# Stepwise substitutions in an antibody Fv against a DUF2442 domain

The target is a bacterial DUF2442 domain-containing protein.

Target sequence: MLHLIKQINRVEPFKLNVLFNTGETKTVDLNQKLIDWSRSENSKFKDLLNPDYFMTVKLNTDLETVYWDNGIDFCPDSLYDWGK

Starting Fv, numbered sequentially along each chain: VH: EVQLLESGGGLVQPGGSLRLSCAASGFTFSEYAMMWVRQAPGKGLEWVSSIDAEGHVRFYADTVKGRFTISRDNSKNTLYLQMNSLRAEDTAVYYCARVLSKDSPAIAYWGQGTLVTVSS VL: QSALTQPASVSGSPGQSITISCTGTSSDVKISNSVSWYQQHPGKAPKLMIYDVSKRPSGVSNRFSGSKSGNTASLTISGLQAEDEADYYCSSSADISDYVFGTGTKVTVL

Structure prediction before any mutation:
């Protein structure tokens, strides 16, 4: 089933609590994934490891995805599978 | 041999939507990052969007953020580009492309391209 | 959009060597260690000629060589041939998260 993000309920460093189109609410912990993906000093994932920057996450209401201004977007199906 | 075959281009009015597909063969699709690169008629190359091998993380050029969505179906060996709120400046040949290797971002394999024309 | 600066055109006679420059224009548009060069003939898709500044993919002639110094990358074509007449683009990328292409250079063989 295709998943879409309807709402961001809470943001904590480095967690997202989001409402899916299924009606489910899940908390996704991205901390270890961001560490694993940060390979160089110039990695955009390192920006997300800054707590203040992580807190700036936005919802795209047309595409129903989450994103940061530096261009990073996580697939909603992935967030769903990772969420608890 | 690596093959990438784009489809879904055509004529669309401004504000319209279009979905491009890229059928991949000749390699293990799920092991490589993929991207879309476009070229307006008579102009240079412009990167549009990239997606990692597993389809978890997506990246977009500023010119398309919020309007385009890249996706992949690794079970069907297919890359997609959903284009919404199309503008005249989106008119271009759109190339599906693959990285050289798992460790290199160089764009080694290119499809033949599909033409998207946004015109009233 | 940001682009790497290339000369609009470069020409040479058969057998000569030519060099195409590719320069970053600001702190936001920089040459990285992952500089690539693409050849594009009219009506065709681009072809990767050089990656990682100076490496050649399999099947690319050793007449093509790349280098970098400071914020400028260079593509050199030695022993210029008629088939080398094409558009050439540089690009800079550290990973798949952002690609910057050059403005393009038309190579003419006289």
């Amino acid at each position: 089933m295709l998943h879409l993000i309807k709402q961001i309920n809470r943001v904590e460093p480095f967690k997202l609590n989001v409402l899916f189109n299924t009606g489910e609410t899940k908390t996704v912990d991205l901390n270890q994934k961001l560490i694993d993906w940060s390979r160089s000093e110039n990695s955009k994932f390192k920006d997300l490891l800054n707590p203040d920057y992580f807190m700036t996450v936005k919802l795209n209401t047309d595409l129903e995805t989450v994103y940061w201004d530096n261009g990073i977007d996580f697939c909603p199906d992935s967030l769903y599978d990772w969420g608890k | 041999e690596v093959q990438l075959l784009e489809s879904g281009g055509g004529l669309v009015q401004p504000g319209g939507s279009l979905r491009l597909s890229c059928a991949a063969s000749g390699f293990t699709f799920s092991e490589y990052a993929m991207m879309w690169v476009r070229q307006a008629p008579g102009k240079g190359l412009e990167w549009v969007s990239s997606i990692d091998a597993e389809g978890h993380v997506r990246f977009y050029a500023d010119t398309v953020k919020g309007r385009f969505t890249i996706s992949r179906d690794n079970s069907k060996n297919t890359l997609y580009l959903q284009m919404n709120s199309l503008r005249a400046e989106d008119t271009a040949v759109y190339y599906c492309a693959r990285v050289l290797s798992k460790d290199s971002p160089a764009i080694a394999y290119w499809g033949q391209g599909t033409l998207v024309t946004v015109s009233s | 959009q940001s682009a790497l600066t290339q000369p609009a055109s470069v020409s040479g006679s058969p057998g000569q060597s030519i060099t195409i420059s590719c320069t970053g224009t600001s702190s936001d548009v920089k040459i990285s260690n992952s500089v690539s060069w693409y050849q594009q003939h009219p009506g065709k898709a681009p072809k990767l000629m050089i990656y990682d500044v100076s490496k050649r993919p399999s099947g690319v002639s050793n007449r093509f060589s790349g280098s970098k110094s400071g914020n400028t990358a260079s593509l050199t074509i030695s022993g210029l041939q008629a088939e080398d007449e094409a558009d050439y683009y540089c690009s800079s990328s550290a990973d798949i998260s952002d690609y910057v292409f050059g403005t393009g250079t038309k190579v003419t063989v006289l």

All structures and binding effects described here are computed predictions, and none is a measurement.

## Step 1: H:I107L + L:S97T

Against the starting design, H:I107L + L:S97T has the plain advantage in predicted binding. The prefixes H: and L: mark the binder's heavy and light chains, and target residues carry no prefix.

In CDR-L3, L:S97 rests against K44 and hydrogen-bonds to it through its own backbone. L:T97 bonds to the backbone of K44 and reaches F45 as well, as might be expected when a methyl group is added beside an aromatic ring. Nearby, L:D95 gains contact and a hydrogen bond with S43. Position H:107, in CDR-H3, has no steady hold on the target with either side chain. The threonine is the likelier contributor, but the two substitutions are not separated. Both are carried forward in the parent, the best design so far.

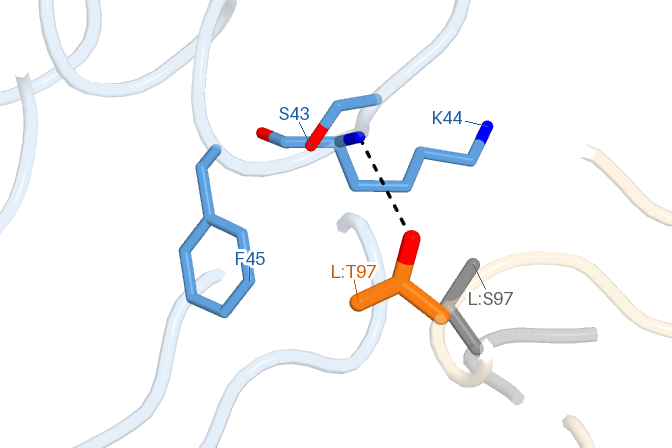
L:S97T beside S43, K44 and F45, with the old side chain in gray, the new one in orange and target residues in blue. These views use one predicted model apiece and draw its polar contacts as dashes; the text counts only contacts that most of the models share.

## Step 2: H:F59L + L:D95L

The predicted consequence of H:F59L + L:D95L is weaker binding. In the parent, H:F59 of CDR-H2 lies against K44, N70, G71 and I72, while L:D95 hydrogen-bonds to S43. The variant cannot be placed reliably on the target, so its contacts are unknown. Leucine lacks both the flat ring of phenylalanine and the hydrogen-bonding oxygens of aspartate, and either change could be responsible. The parent is retained.

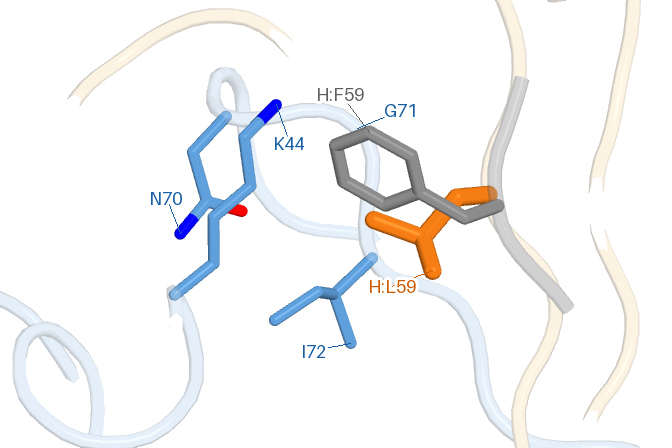
H:F59L with K44, N70, G71 and I72.

## Step 3: H:R58I

The H:R58I variant is predicted to bind far less tightly than the parent. H:R58, in CDR-H2, pairs its backbone with that of D73, forms a salt bridge with the same residue, and lies along D73 and C75. With isoleucine, no dependable model of the complex emerges. The substitution removes the charge, shortens the side chain and introduces a branch next to the backbone, and this step alone cannot say which matters. Arginine stays.

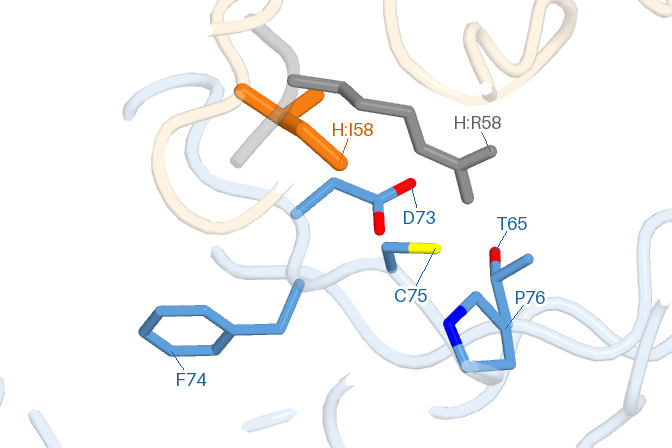
H:R58I with T65, D73, F74, C75 and P76.

## Step 4: H:F59E

Between H:F59E and the parent, predicted binding favors the parent. The phenyl ring covers K44, N70, G71 and I72, whereas the glutamate variant has no well-defined binding mode. A carboxylate might in principle pair with K44, but it would also sit near the hydrocarbon side chain of I72, where shedding water is probably costly. The substitution is dropped.

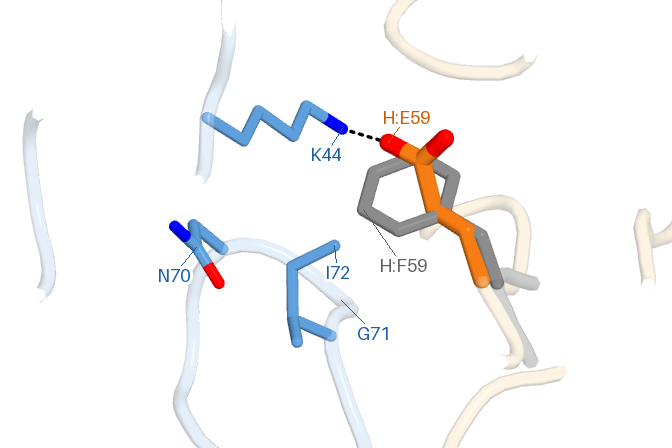
H:F59E with K44, N70, G71 and I72.

## Step 5: H:V57L

H:V57L greatly weakens predicted binding. H:V57, in CDR-H2, nestles against W37, F45 and F74, an aromatic cluster well suited to a small hydrophobic group. The leucine variant's position on the target is uncertain. Since both side chains are nonpolar, shape is the likely cause: leucine is longer and branches farther out, and may not fit while the neighboring backbone stays paired with the target. Valine is kept.

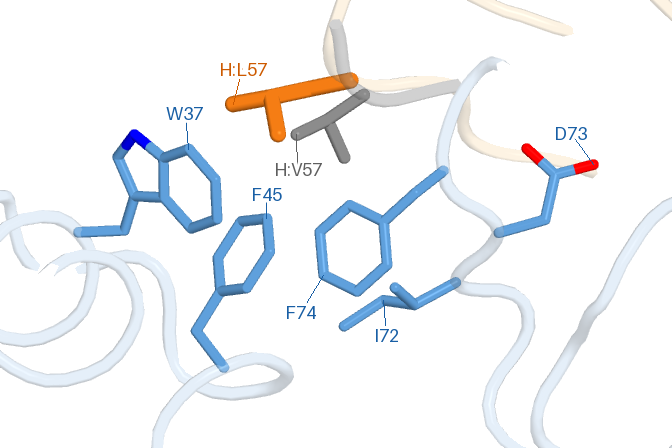
H:V57L with W37, F45, I72, D73 and F74.

## Step 6: H:E31K

The H:E31K variant is expected to bind about as tightly as the parent. Neither glutamate nor lysine at this CDR-H1 position makes a lasting contact with the target, which probably explains why even a charge reversal has little effect. The parent keeps H:E31.

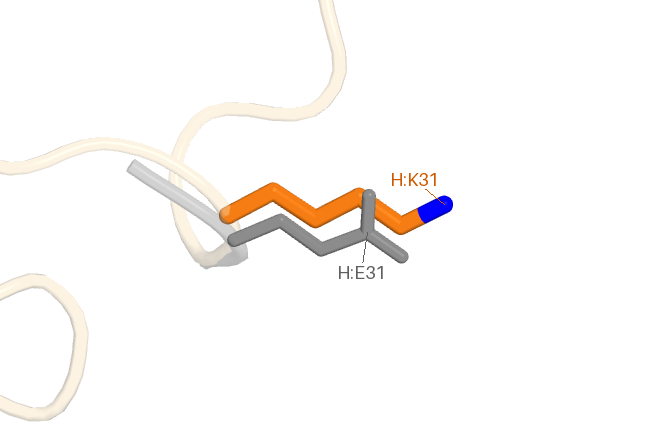
H:E31K, with no target residue near enough to be drawn.

## Step 7: L:D98Y

Set against the parent, L:D98Y comes out ahead in predicted binding. L:D98, in CDR-L3, touches K44 in the starting design but has no steady partner in the current parent. Tyrosine lays its ring against N42, and the adjacent L:T97 now also reaches I72. An aromatic ring appears to offer this target loop a useful surface that the short, charged aspartate does not. The variant becomes the parent.

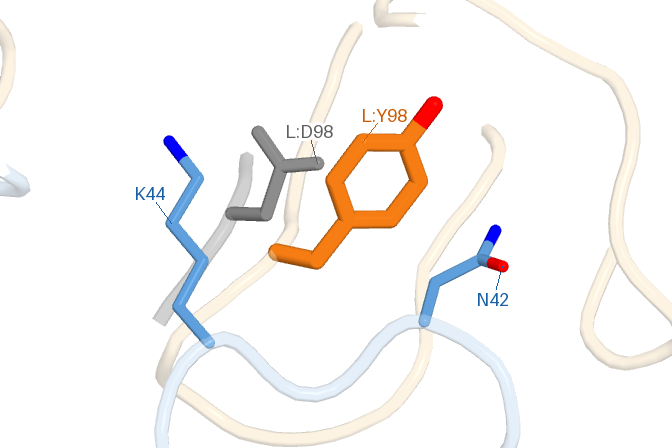
L:D98Y with N42 and K44.

## Step 8: H:F59V + L:Y98F

The computed effect of H:F59V + L:Y98F is much stronger binding. Where H:F59 spreads over K44, G71 and I72, H:V59 touches only I72. L:F98 keeps the tyrosine's contact with N42, and H:R58 regains contact with C75.

The smaller footprint at H:59 does not itself explain the gain. One possibility is that valine, which is compact and favors extended backbone, lets CDR-H2 settle more closely along the target's strand. This step cannot divide the credit between the substitutions, and both pass into the new parent.

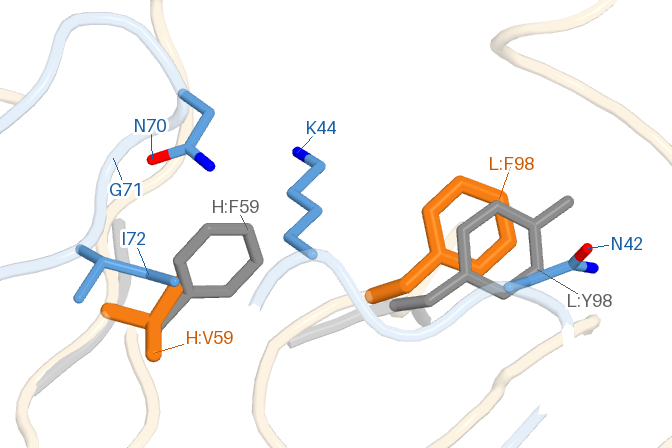
H:F59V + L:Y98F with N42, K44, N70, G71 and I72.

## Step 9: H:R58L

With H:R58L, the modelled complex is less tightly bound than the parent's. Leucine preserves the backbone pairing and the contact with D73, but the salt bridge and the contact with C75 disappear, and H:V59 loses touch with I72. Like isoleucine, leucine is uncharged, branched and shorter than arginine, so charge and shape both remain possible explanations. The parent stands.

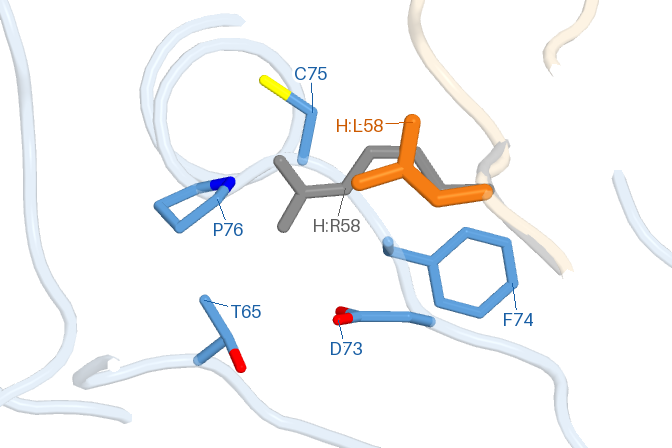
H:R58L with T65, D73, F74, C75 and P76.

## Step 10: L:F98Y

L:F98Y and the parent are roughly tied in predicted binding. Either ring rests against N42, and the hydroxyl adds no evident interaction. Because this reverses only the light-chain half of step 8, it points to H:F59V as the main source of that large gain. Phenylalanine remains in the parent.

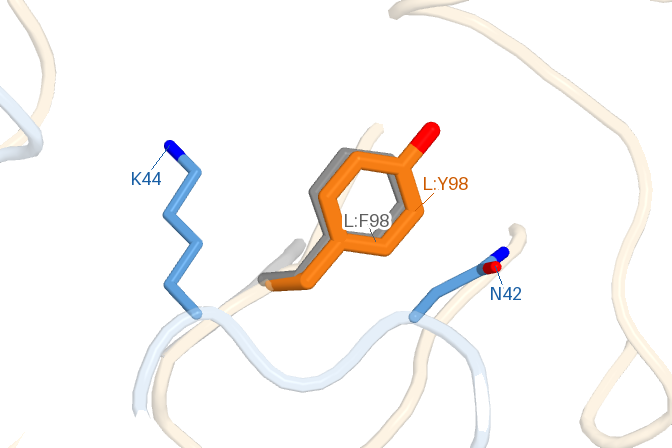
L:F98Y with N42 and K44.

## Step 11: H:H56W

H:H56W leads to weaker predicted binding. H:H56, in CDR-H2, pairs its backbone with C75, hydrogen-bonds to S78, and sits against S78 and W82. Tryptophan keeps the backbone pairing, still touches S78 and W82, and extends to W37, but the hydrogen bond to S78 is gone. The extra aromatic surface apparently fails to repay the loss of a well-placed polar interaction, and the larger ring may also crowd the site. Histidine is retained.

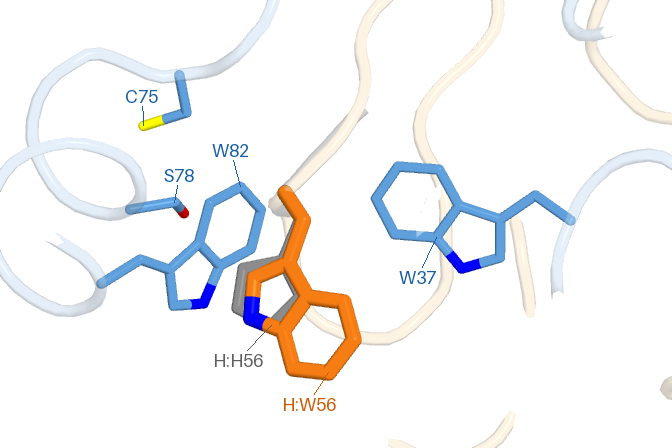
H:H56W with W37, C75, S78 and W82.

## Step 12: L:T97S + L:F98D

The L:T97S + L:F98D variant, which restores both starting residues, is predicted to bind less tightly than the parent. Serine keeps the hydrogen bond to the K44 backbone and the contacts with K44 and F45, but does not reach I72. Aspartate leaves N42 and leans toward K44 without forming a salt bridge. The framework residue H:Y60 also loses contact with D73. The result agrees with steps 1 and 7 in suggesting that nonpolar surface helps here, though it does not weigh the two positions separately. Neither reversion is kept.

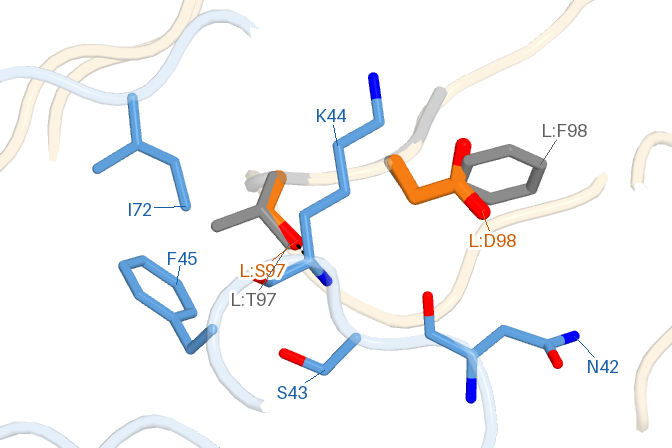
L:T97S + L:F98D with N42, S43, K44, F45 and I72.

## Step 13: L:D95G

Comparing L:D95G with the parent gives the parent a large predicted advantage. The aspartate touches and hydrogen-bonds to S43, whereas glycine only grazes E41. The effects spread along CDR-L3: L:A94 loses its backbone hydrogen bond to S40, and L:T97 loses both its bond to and its contact with K44. New contacts from L:F98 to K44 and I72 do not compensate. L:D95 seems to keep the loop in register with the target, and glycine's flexibility may add to the disruption. The parent is unchanged.

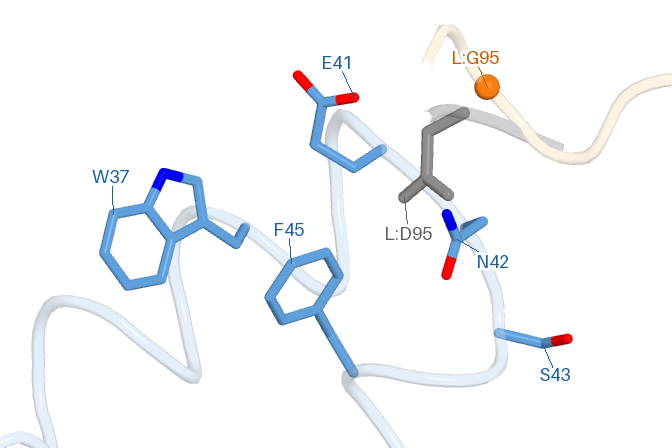
L:D95G with W37, E41, N42, S43 and F45.

## Step 14: H:R58M

H:R58M leaves predicted binding essentially unchanged. Methionine keeps the backbone pairing with D73 and lies along both D73 and C75. It forms no salt bridge, and the bond from L:A94 to S40 is also lost.

The charge therefore appears dispensable. Arginine and methionine share a long, flexible, unbranched stem, which isoleucine and leucine lack, and reaching across to C75 with such a stem is probably what matters. With no gain on offer, H:R58 stays.

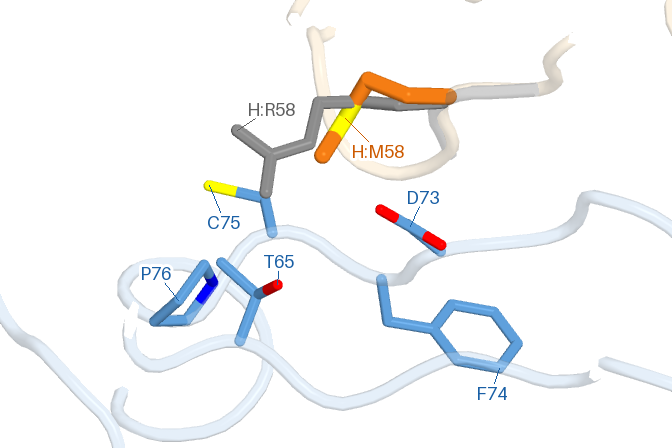
H:R58M with T65, D73, F74, C75 and P76.

## Step 15: L:D95H

The modelled L:D95H complex is far less tightly bound than the parent's. Histidine gives up the aspartate's interactions with S43 and only brushes S40 and F45, while H:V59 loses contact with I72. Both glycine and a larger polar ring thus fare poorly, suggesting a need for a short hydrogen-bond acceptor directed at S43. The leucine result in step 2 is compatible with this, although a second substitution accompanies it. Aspartate is kept.

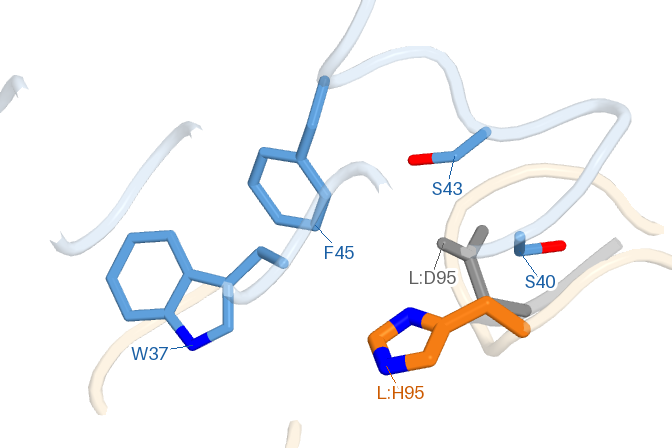
L:D95H with W37, S40, S43 and F45.

## The resulting design

The best design overall is the one formed in step 8, which differs from the start by H:F59V + H:I107L + L:S97T + L:D98F. Its predicted binding is far stronger than that of the starting Fv, and its interface is modelled with confidence.

Final sequence: VH: EVQLLESGGGLVQPGGSLRLSCAASGFTFSEYAMMWVRQAPGKGLEWVSSIDAEGHVRVYADTVKGRFTISRDNSKNTLYLQMNSLRAEDTAVYYCARVLSKDSPALAYWGQGTLVTVSS VL: QSALTQPASVSGSPGQSITISCTGTSSDVKISNSVSWYQQHPGKAPKLMIYDVSKRPSGVSNRFSGSKSGNTASLTISGLQAEDEADYYCSSSADITFYVFGTGTKVTVL

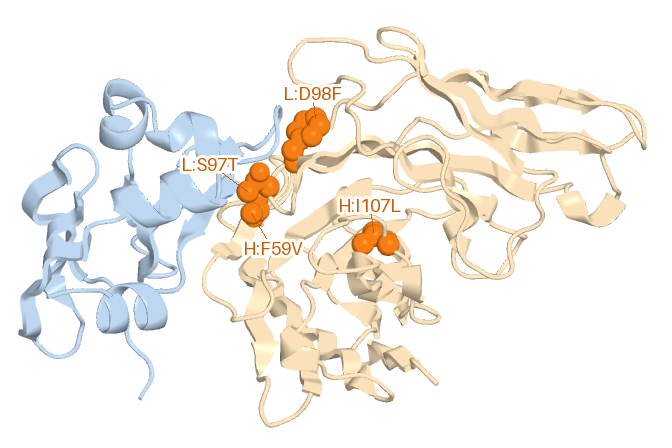
The whole final complex, with the target in pale blue, the binder in pale orange and the side chains that differ from the start as orange spheres.

## What the target wants from a binder

The predictions favor an interface carried by CDR-H2 and CDR-L3. CDR-H2 and the framework that follows it run along the target's strand, with backbone pairing from H:H56 to C75, H:R58 to D73 and H:Y60 to G71, and a hydrogen bond from H:K65 to the D69 backbone. Along this stretch, the preferred side chains are histidine at H:56 to bond with S78, valine at H:57 against W37, F45 and F74, a long unbranched arginine or methionine at H:58, and a compact valine at H:59 beside I72.

CDR-L3 grips the target from S40 to F45. Here the predictions favor aspartate at L:95 for S43 and either phenylalanine or tyrosine at L:98 against N42. Threonine at L:97 fits well among K44, F45 and I72, although its benefit is never isolated.

They disfavor extra bulk at H:56 and H:57, branched aliphatic residues at H:58, an acid at H:59 or L:98, and replacement of L:D95. Reversing the charge at H:31, away from the interface, makes little difference. For this target, predicted binding seems to depend more on close fit and well-placed hydrogen bonds than on side-chain size or salt bridges.